Editing an antibody against Enhancer of rudimentary homolog

The starting design is an antibody Fv that sits across a loop and the neighbouring helices of its target, Enhancer of rudimentary homolog. The heavy chain (HC) covers the loop, while the light chain (LC) rests on the helices. All structures and binding outcomes here are computed rather than measured.

Target sequence: ETLRVTGREFGAMSHTILLAQPTKRPECRTYAGYESVNEYMEGVCKMYEEHLKRMNPNSPSITYDISQLFDFIDDLADISCLVYRADTQTYQPHNKDWIKEKIYVLLHQQAQQAGK

Starting design: VH: QVQLVQSGAEVKKPGSSVKVSCKASGGSFSDYGISWVRQAPGQGLEYLGWINGNLGTAKYNEKFKGRVTITADKSTSTAYMELSSLRSEDTAVYYCARRELVRAPDDSLKYWGQGTMVTVSS VL: DVVMTQSPLSLPVTLGQPASISCRSSQSLRLSDKLLFLYWFQQRPGQSPRRLIYKVSNRDSGVPDRFSGSGSGTDFTLKISRVEAEDVGVYYCMQSLYSLATFGQGTKLEIK

The predicted pose of the binder on its target:
Amino acid sequence: ETLRVTGREFGAMSHTILLAQPTKRPECRTYAGYESVNEYMEGVCKMYEEHLKRMNPNSPSITYDISQLFDFIDDLADISCLVYRADTQTYQPHNKDWIKEKIYVLLHQQAQQAGK
Amino acid sequence: QVQLVQSGAEVKKPGSSVKVSCKASGGSFSDYGISWVRQAPGQGLEYLGWINGNLGTAKYNEKFKGRVTITADKSTSTAYMELSSLRSEDTAVYYCARRELVRAPDDSLKYWGQGTMVTVSS
Amino acid sequence: DVVMTQSPLSLPVTLGQPASISCRSSQSLRLSDKLLFLYWFQQRPGQSPRRLIYKVSNRDSGVPDRFSGSGSGTDFTLKISRVEAEDVGVYYCMQSLYSLATFGQGTKLEIK
């Protein structure tokens, strides 16, 4: 899968998505900031959903299995979540496995709340 | 009520192809996926691949090296599995099963079709 | 691919006695401490497979409570507390952490 994200770092934010690739061109990398881990995870889901909308323009709705999102994440050359630590004034990096877990938890919570 | 009804048994010659259908009812076809699983006589279950009924995208078991093609027709709520370049080892019962598509999925093969016997013999 | 290994492959059991089936995966099926993607299926003679248990220990509706699942990481167990004649068949574990699922070899349960 080829993913190209346009954009530049938007200043000092709490979290950053590092996206790279599918060719080895560094200019395809992008950064985005979010105010919380949940907002970061919603951002990753939205990025995938917009990708699906572009690939399926005639579909009135988009549904997917979470494993398809996980495959999308695995196909990225690079992705990480940098979480700001106020006590050390540094960013703590988290890998794609951590990101997948947090996304699953988020989507599961949203499904339970919607069922109420 | 969820129901998966498959096409009837087939007898094929080596080197030919077979296309098995799986008609789904109960709910919107665009809300779920269809998995394909086969079982050779006296053998275990082998996963072939699946298709997202909403997106029309499929994923395949590499063992079959492009011999399997899975498609879907939303207008008839029917999924298809086509296996080409048939060999005697492809003799098996072919099942379809429903895969839930949800934002926070319980990934489930809860509902299965009745199976389609495909016999490859010369 | 993730390899699922079941034991025993053949399980003769006296009616009313317990049965236990093991399943081991070649890779962890844990996404997090509470999220494990291991499933159990029953196939009675001449029938399509039937899902019994999803995500290690959750029984599907209509599955008798004599069936239970447990395990962690790579080692999983299906137990039947008292085997009944209707339990004859083949039992499969399946992993579904990735989009391409894989099954164990099956365990044939028979009444001796």

Numbering is sequential along each chain, without an antibody scheme. Binder residues carry HC or LC, and unprefixed residues belong to the target.

HC Asn52 and HC Asn54 hydrogen bond to the loop around Thr63, and HC Leu55 lies against Leu52, Asn56 and Ile62. HC Lys59, HC Arg99 and HC Arg103 form salt bridges with Asp71, Asp65 and Glu49, respectively. The first LC binding loop gathers around Tyr104. Each step edits the baseline, meaning the best design so far.

The first step, HC N54L, shows poorer predicted binding. The original asparagine hydrogen bonds to the backbone of Ser61 and Thr63 and rests against Ile62 and Thr63. Leucine is similar in size, but its side chain cannot hydrogen bond, which may explain the decline. The variant has no reliable pose, so its contacts are unknown.

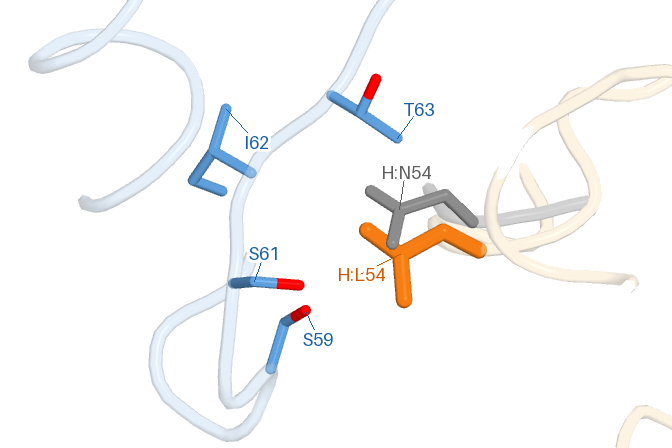
HC N54L near Ser59, Ser61, Ile62 and Thr63, with the old side chain gray, the new one orange and target residues blue. Throughout, dashed lines are the polar contacts of just the one model drawn; the discussion ignores those that don't recur across predictions.

For HC L101I + LC F37Y, the predicted change in binding is a decrease. In the baseline, HC Leu101 lies along Thr63, Tyr64 and Asp65, and LC Phe37 meets Tyr104. Isoleucine moves a branch closer to the backbone, and tyrosine adds a hydroxyl to the ring. Either could disturb the fit, but the variant cannot be placed with confidence and the effects cannot be separated.

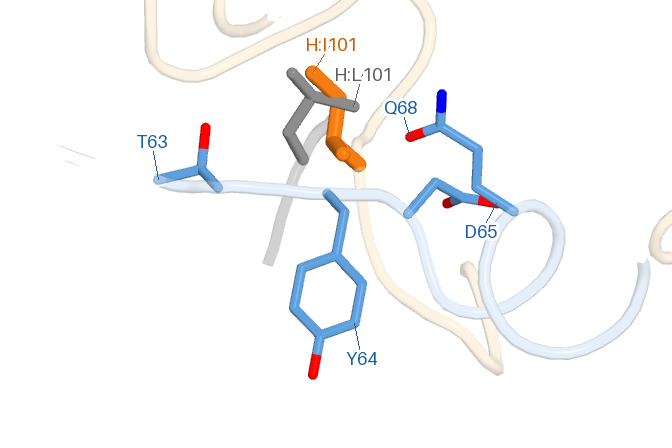
HC L101I laid onto the earlier pose, beside Thr63, Tyr64, Asp65 and Gln68.

With LC Y98K, the predicted outcome is a large gain of affinity. The tyrosine only grazes Ser67, whereas the lysine forms a salt bridge with Asp74. Next door, the LC Ser99 backbone gains a hydrogen bond to Asp71. Pairing a positive charge with this acidic stretch of helix appears to outweigh the hydrogen bonds lost from HC Ser30 to Thr63 and from HC Asn54 to the Ser61 backbone. The edit joins the baseline.

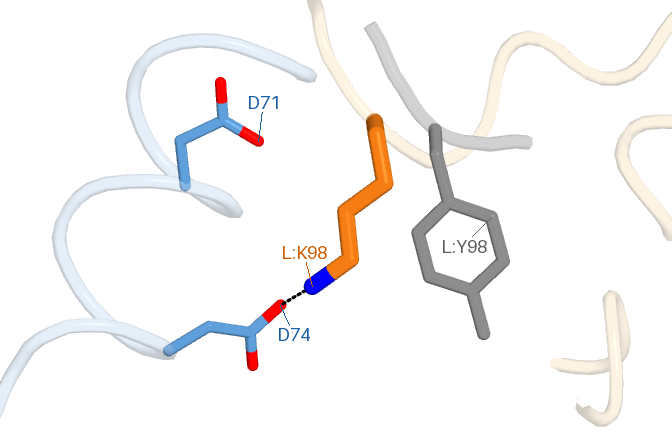
LC Y98K with target residues Asp71 and Asp74.

The next step makes the edit HC I34T, and the modelled outcome for binding is a decline. Neither residue keeps a consistent contact with the target, so the interface does not explain this. A smaller, more polar side chain might support the antibody's own loop less well, but that is conjecture. Isoleucine stays.

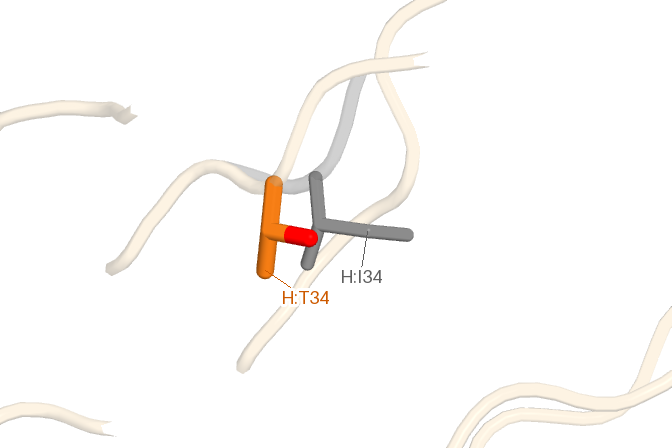
HC I34T, with no target residue close enough to be drawn.

Against the target, LC L31V + LC S32A is predicted to perform better than the baseline. LC Leu31 touches Phe70 and Lys100 before the edit, while the shorter valine touches Phe70, Glu101 and Tyr104. At LC position 32, the contact moves from Glu101 to Tyr104. Farther away, HC Val102 gains a backbone hydrogen bond with Ile66, and HC Arg103 meets Tyr64 and recovers its Glu49 salt bridge. HC Leu101 loses Asp65, and LC Lys55 loses its bond to Tyr104. Smaller side chains may let the whole antibody settle differently, though neither edit can take the credit alone. Both are carried forward.

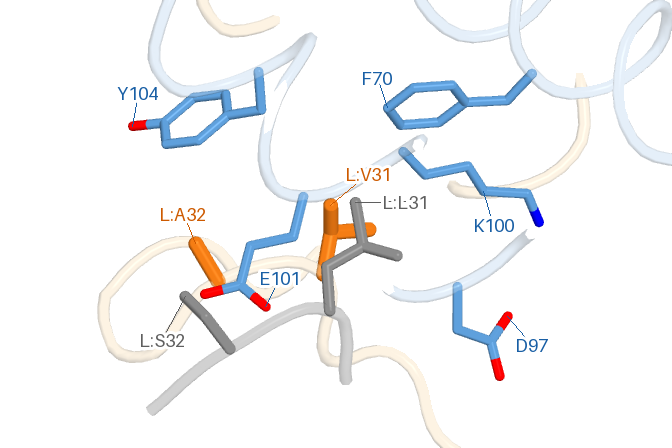
LC L31V + LC S32A among Phe70, Asp97, Lys100, Glu101 and Tyr104.

The HC A104G variant shows weaker computed binding. The alanine only brushes Ile66, Leu107 and Ala111, and glycine holds no lasting contact. Nearby, the HC Val102 backbone bond switches from Ile66 to Tyr64, and HC Arg103 comes away from Tyr64. Glycine gives a backbone more freedom, so the alanine may matter mostly for loop shape. It is retained.

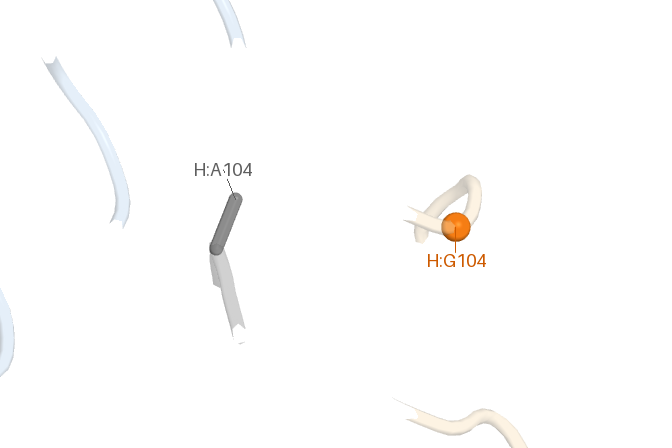
HC A104G, with the old binder laid onto the new pose and no target residue near enough to draw.

For HC L55F + LC L97F, predicted binding decreases. HC Phe55 keeps the leucine's contacts with Leu52, Asn56 and Ile62 and adds Ser59, while LC position 97 touches Phe70 either way. Hydrogen bonds rearrange around them: some appear, but HC Asn52 loses Gln68 and HC Asn54 loses the Thr63 backbone. The added bulk may displace useful polar contacts, and neither edit is kept.

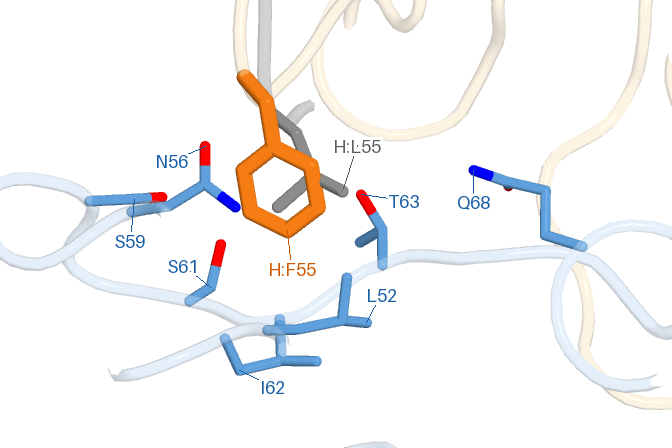
HC L55F with Leu52, Asn56, Ser59, Ile62 and neighbouring target residues.

With HC T57V + LC K98P, the expected outcome is a large loss of affinity. HC Thr57 has only a glancing contact with Asn56, but LC Lys98 supplies the Asp74 salt bridge, despite lying near the positive Lys100. Proline removes the charge and constrains the backbone, making it the likelier cause. The valine is not cleared, however, and no dependable pose emerges.

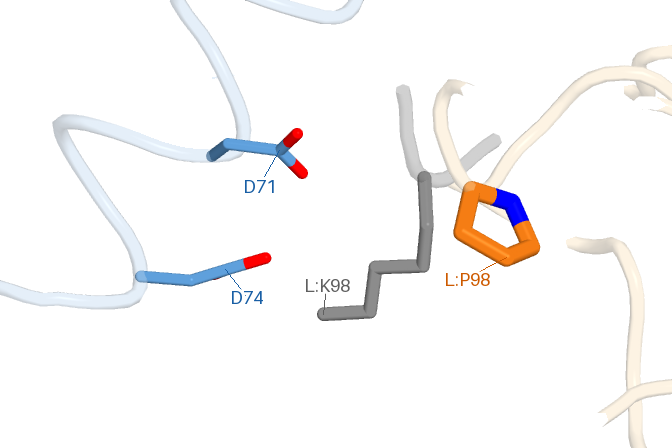
LC K98P with target residues Asp71 and Asp74.

The binder next receives HC N54T + HC R99H, and the predicted result is a steep decline in binding. Threonine still hydrogen bonds to Thr63 but lacks the asparagine's contacts with Ser61, Ile62 and the Thr63 backbone. HC Arg99 pairs with Asp65 and bonds to Ser67, whereas histidine, shorter and mostly neutral, scarcely reaches Asp65. Both edits thin out the polar contacts, so either could contribute.

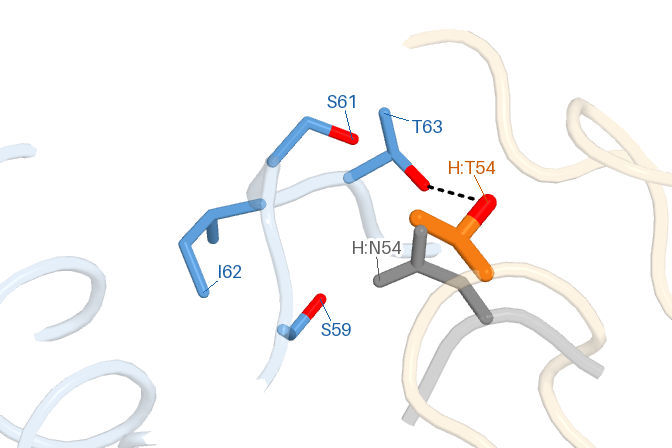
HC N54T beside Ser59, Ser61, Ile62 and Thr63.

Against the target, HC R99E is modelled to perform far worse than the baseline. The edit removes the arginine that holds Asp65 and Ser67 and puts a negative charge in its place. Repulsion from Asp65 would plausibly compound the lost salt bridge, although the variant's placement is too uncertain to show it.

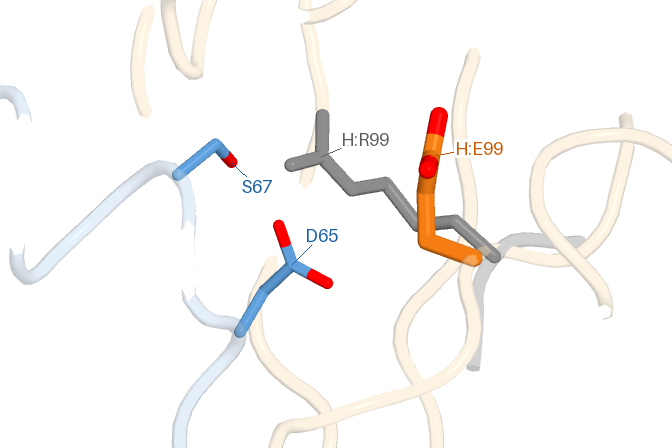
HC R99E with target residues Asp65 and Ser67.

The HC N54S + HC L101S variant shows roughly unchanged predicted binding. Like the asparagine, HC Ser54 hydrogen bonds to the target loop, here through the backbone of Ser61 and Thr63, and its own backbone reaches Ser59. HC Ser101 gives up the leucine's packing against Thr63 and Tyr64. The Ile66 backbone bond and Glu49 salt bridge disappear, while HC Ser30 regains its bond to Thr63. Gains and losses may cancel, and the baseline stands.

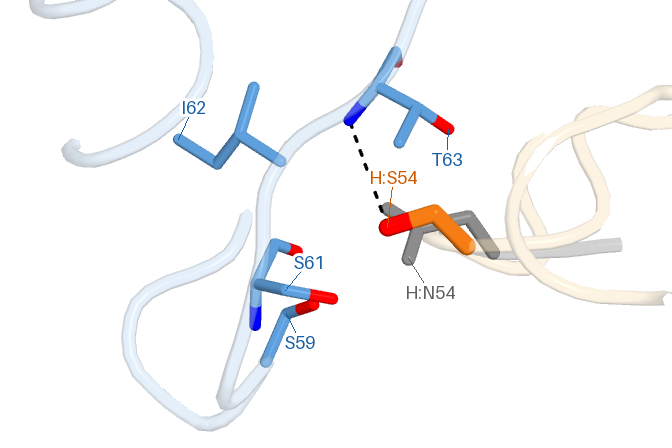
HC N54S beside Ser59, Ser61, Ile62 and Thr63.

For LC L35V, the predicted change in binding is an increase. Leucine and valine both lie against Tyr104. Elsewhere, LC Ala32 picks up Glu101 and LC Phe37 loses Phe70. These small shifts do not clearly explain the gain, though a more compact hydrophobic side chain may fit better beside the tyrosine ring. The edit enters the baseline.

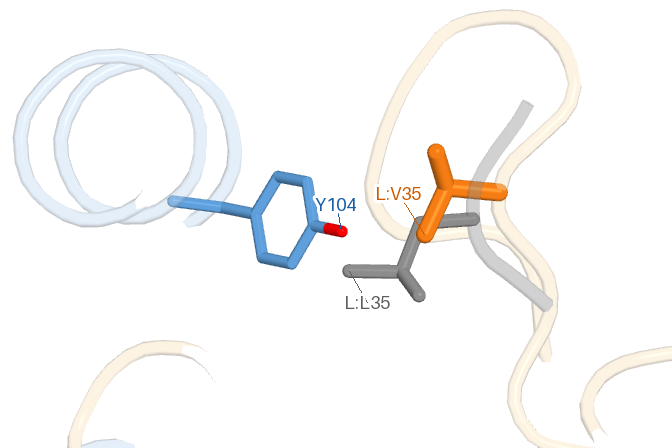
LC L35V beside target Tyr104.

With HC N54L, now made on the updated baseline, the predicted outcome is a loss of affinity. This time there is a pose to inspect. Leucine rests against Ile62 and Thr63, but the asparagine's hydrogen bonds to Ser61 and Thr63 are gone, as are those from HC Asn52 to Gln68 and HC Val102 to Ile66. Hydrophobic contact seems a poor substitute along this polar loop.

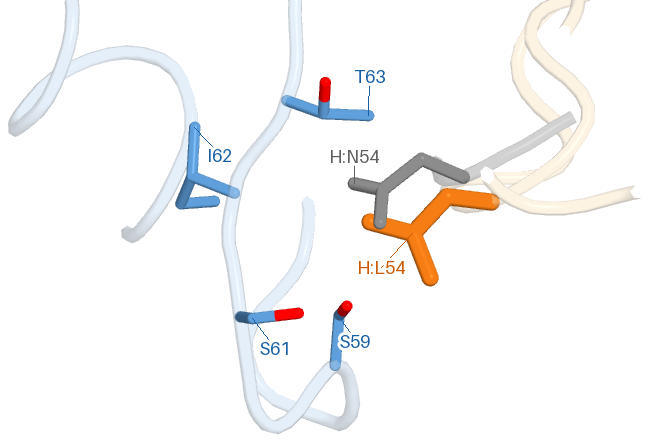
HC N54L with Ser59, Ser61, Ile62 and Thr63 of the target loop.

Another step introduces HC N52Y, and the computed outcome for binding is a sharp decline. The asparagine links the Thr63 backbone and Gln68 through hydrogen bonds. Tyrosine instead bonds to Asp65 and leans on Asp65 and Gln68, while HC Asn54 loses its hold on Thr63. The large ring probably finds its new contacts at the expense of its neighbour's fit.

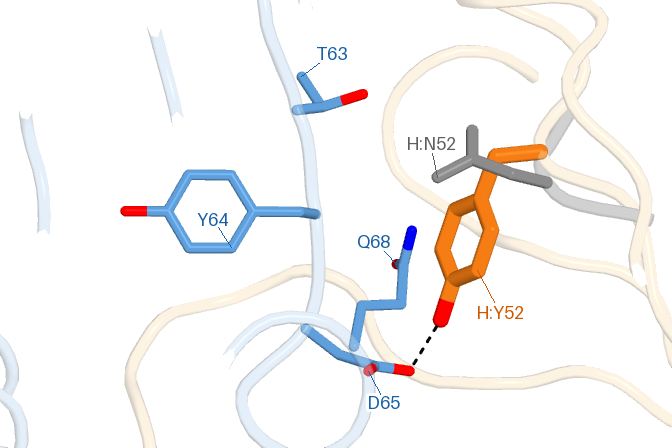
HC N52Y among Thr63, Tyr64, Asp65 and Gln68.

The LC S99G variant is predicted to bind far worse than the baseline. The serine sits against Ser67 and hydrogen bonds to Asp71 through both side chain and backbone. Glycine removes the hydroxyl and may also loosen the loop that presents LC Lys98. With no trustworthy pose for the variant, both explanations remain inferences.

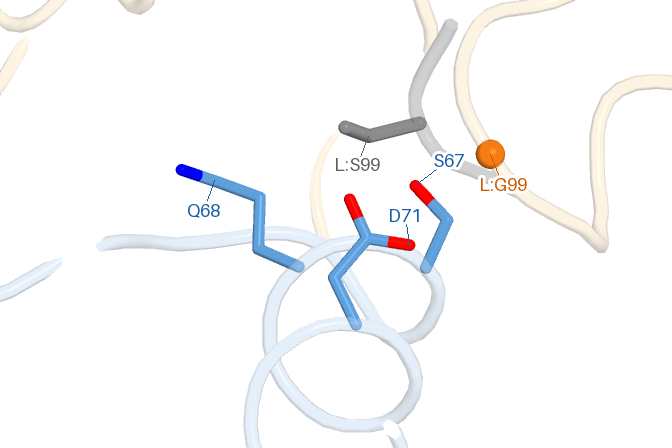
LC S99G laid onto the earlier pose, near Ser67, Gln68 and Asp71.

The HC L101M + LC D33R variant shows much poorer predicted binding. Methionine keeps the leucine's contacts with Thr63 and Tyr64 and adds Asp65. LC Arg33 might seem a natural partner for Glu101, but it only skims that residue, as the aspartate does. Meanwhile, the HC Val102 backbone bond moves from Ile66 to Tyr64, HC Arg103 loses Glu49 and HC Asn54 loses a bond to Thr63. That rearrangement may account for the drop, but it cannot be assigned to either edit.

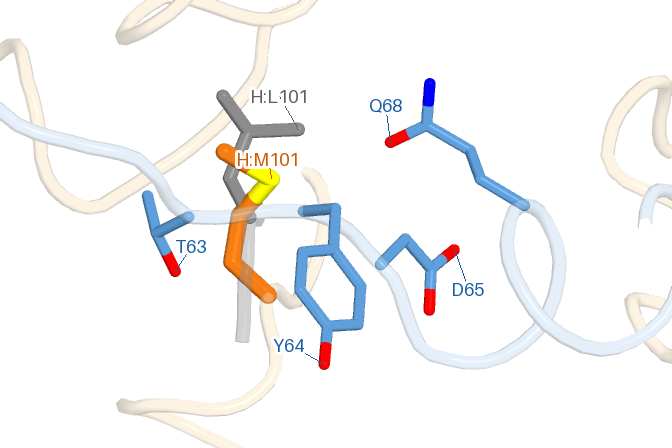
HC L101M beside Thr63, Tyr64, Asp65 and Gln68.

The best design overall carries LC L31V + LC S32A + LC L35V + LC Y98K. It is predicted to bind far better than the starting design, and its interface is modelled with confidence.

Final design: VH: QVQLVQSGAEVKKPGSSVKVSCKASGGSFSDYGISWVRQAPGQGLEYLGWINGNLGTAKYNEKFKGRVTITADKSTSTAYMELSSLRSEDTAVYYCARRELVRAPDDSLKYWGQGTMVTVSS VL: DVVMTQSPLSLPVTLGQPASISCRSSQSLRVADKVLFLYWFQQRPGQSPRRLIYKVSNRDSGVPDRFSGSGSGTDFTLKISRVEAEDVGVYYCMQSLKSLATFGQGTKLEIK

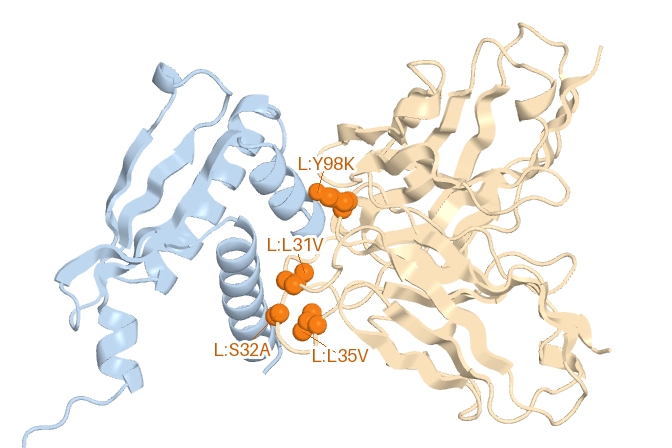
The final complex, with the target pale blue, the binder pale orange and side chains that differ from the start as orange spheres.

Against this target, the predictions favor positive side chains that reach its acidic residues. The clearest cases are LC Lys98 with Asp74 and HC Arg99 with Asp65. In the final model they are joined by HC Lys59 with Asp71, HC Arg103 with Glu49 and LC Arg30 with Glu101. Small hydrogen-bonding side chains are favored at HC Asn52 and HC Asn54, facing the Thr63 loop, and at LC Ser99, facing Asp71. Serine may also serve at HC position 54, though it appears only alongside another edit.

Around Phe70, Glu101 and Tyr104, the predictions prefer compact nonpolar residues: LC Val31, LC Ala32 and LC Val35. HC Leu55, HC Leu101, LC Phe37 and LC Leu97 supply further packing, HC Ala104 rests against Leu107 and His108, and the HC Val102 backbone pairs with Ile66. The predictions argue against an acid facing Asp65, leucine or tyrosine in place of the loop-binding asparagines, and glycine at HC position 104 or LC position 99. Even HC Ile34, which has no stable target contact, is better kept than exchanged for threonine.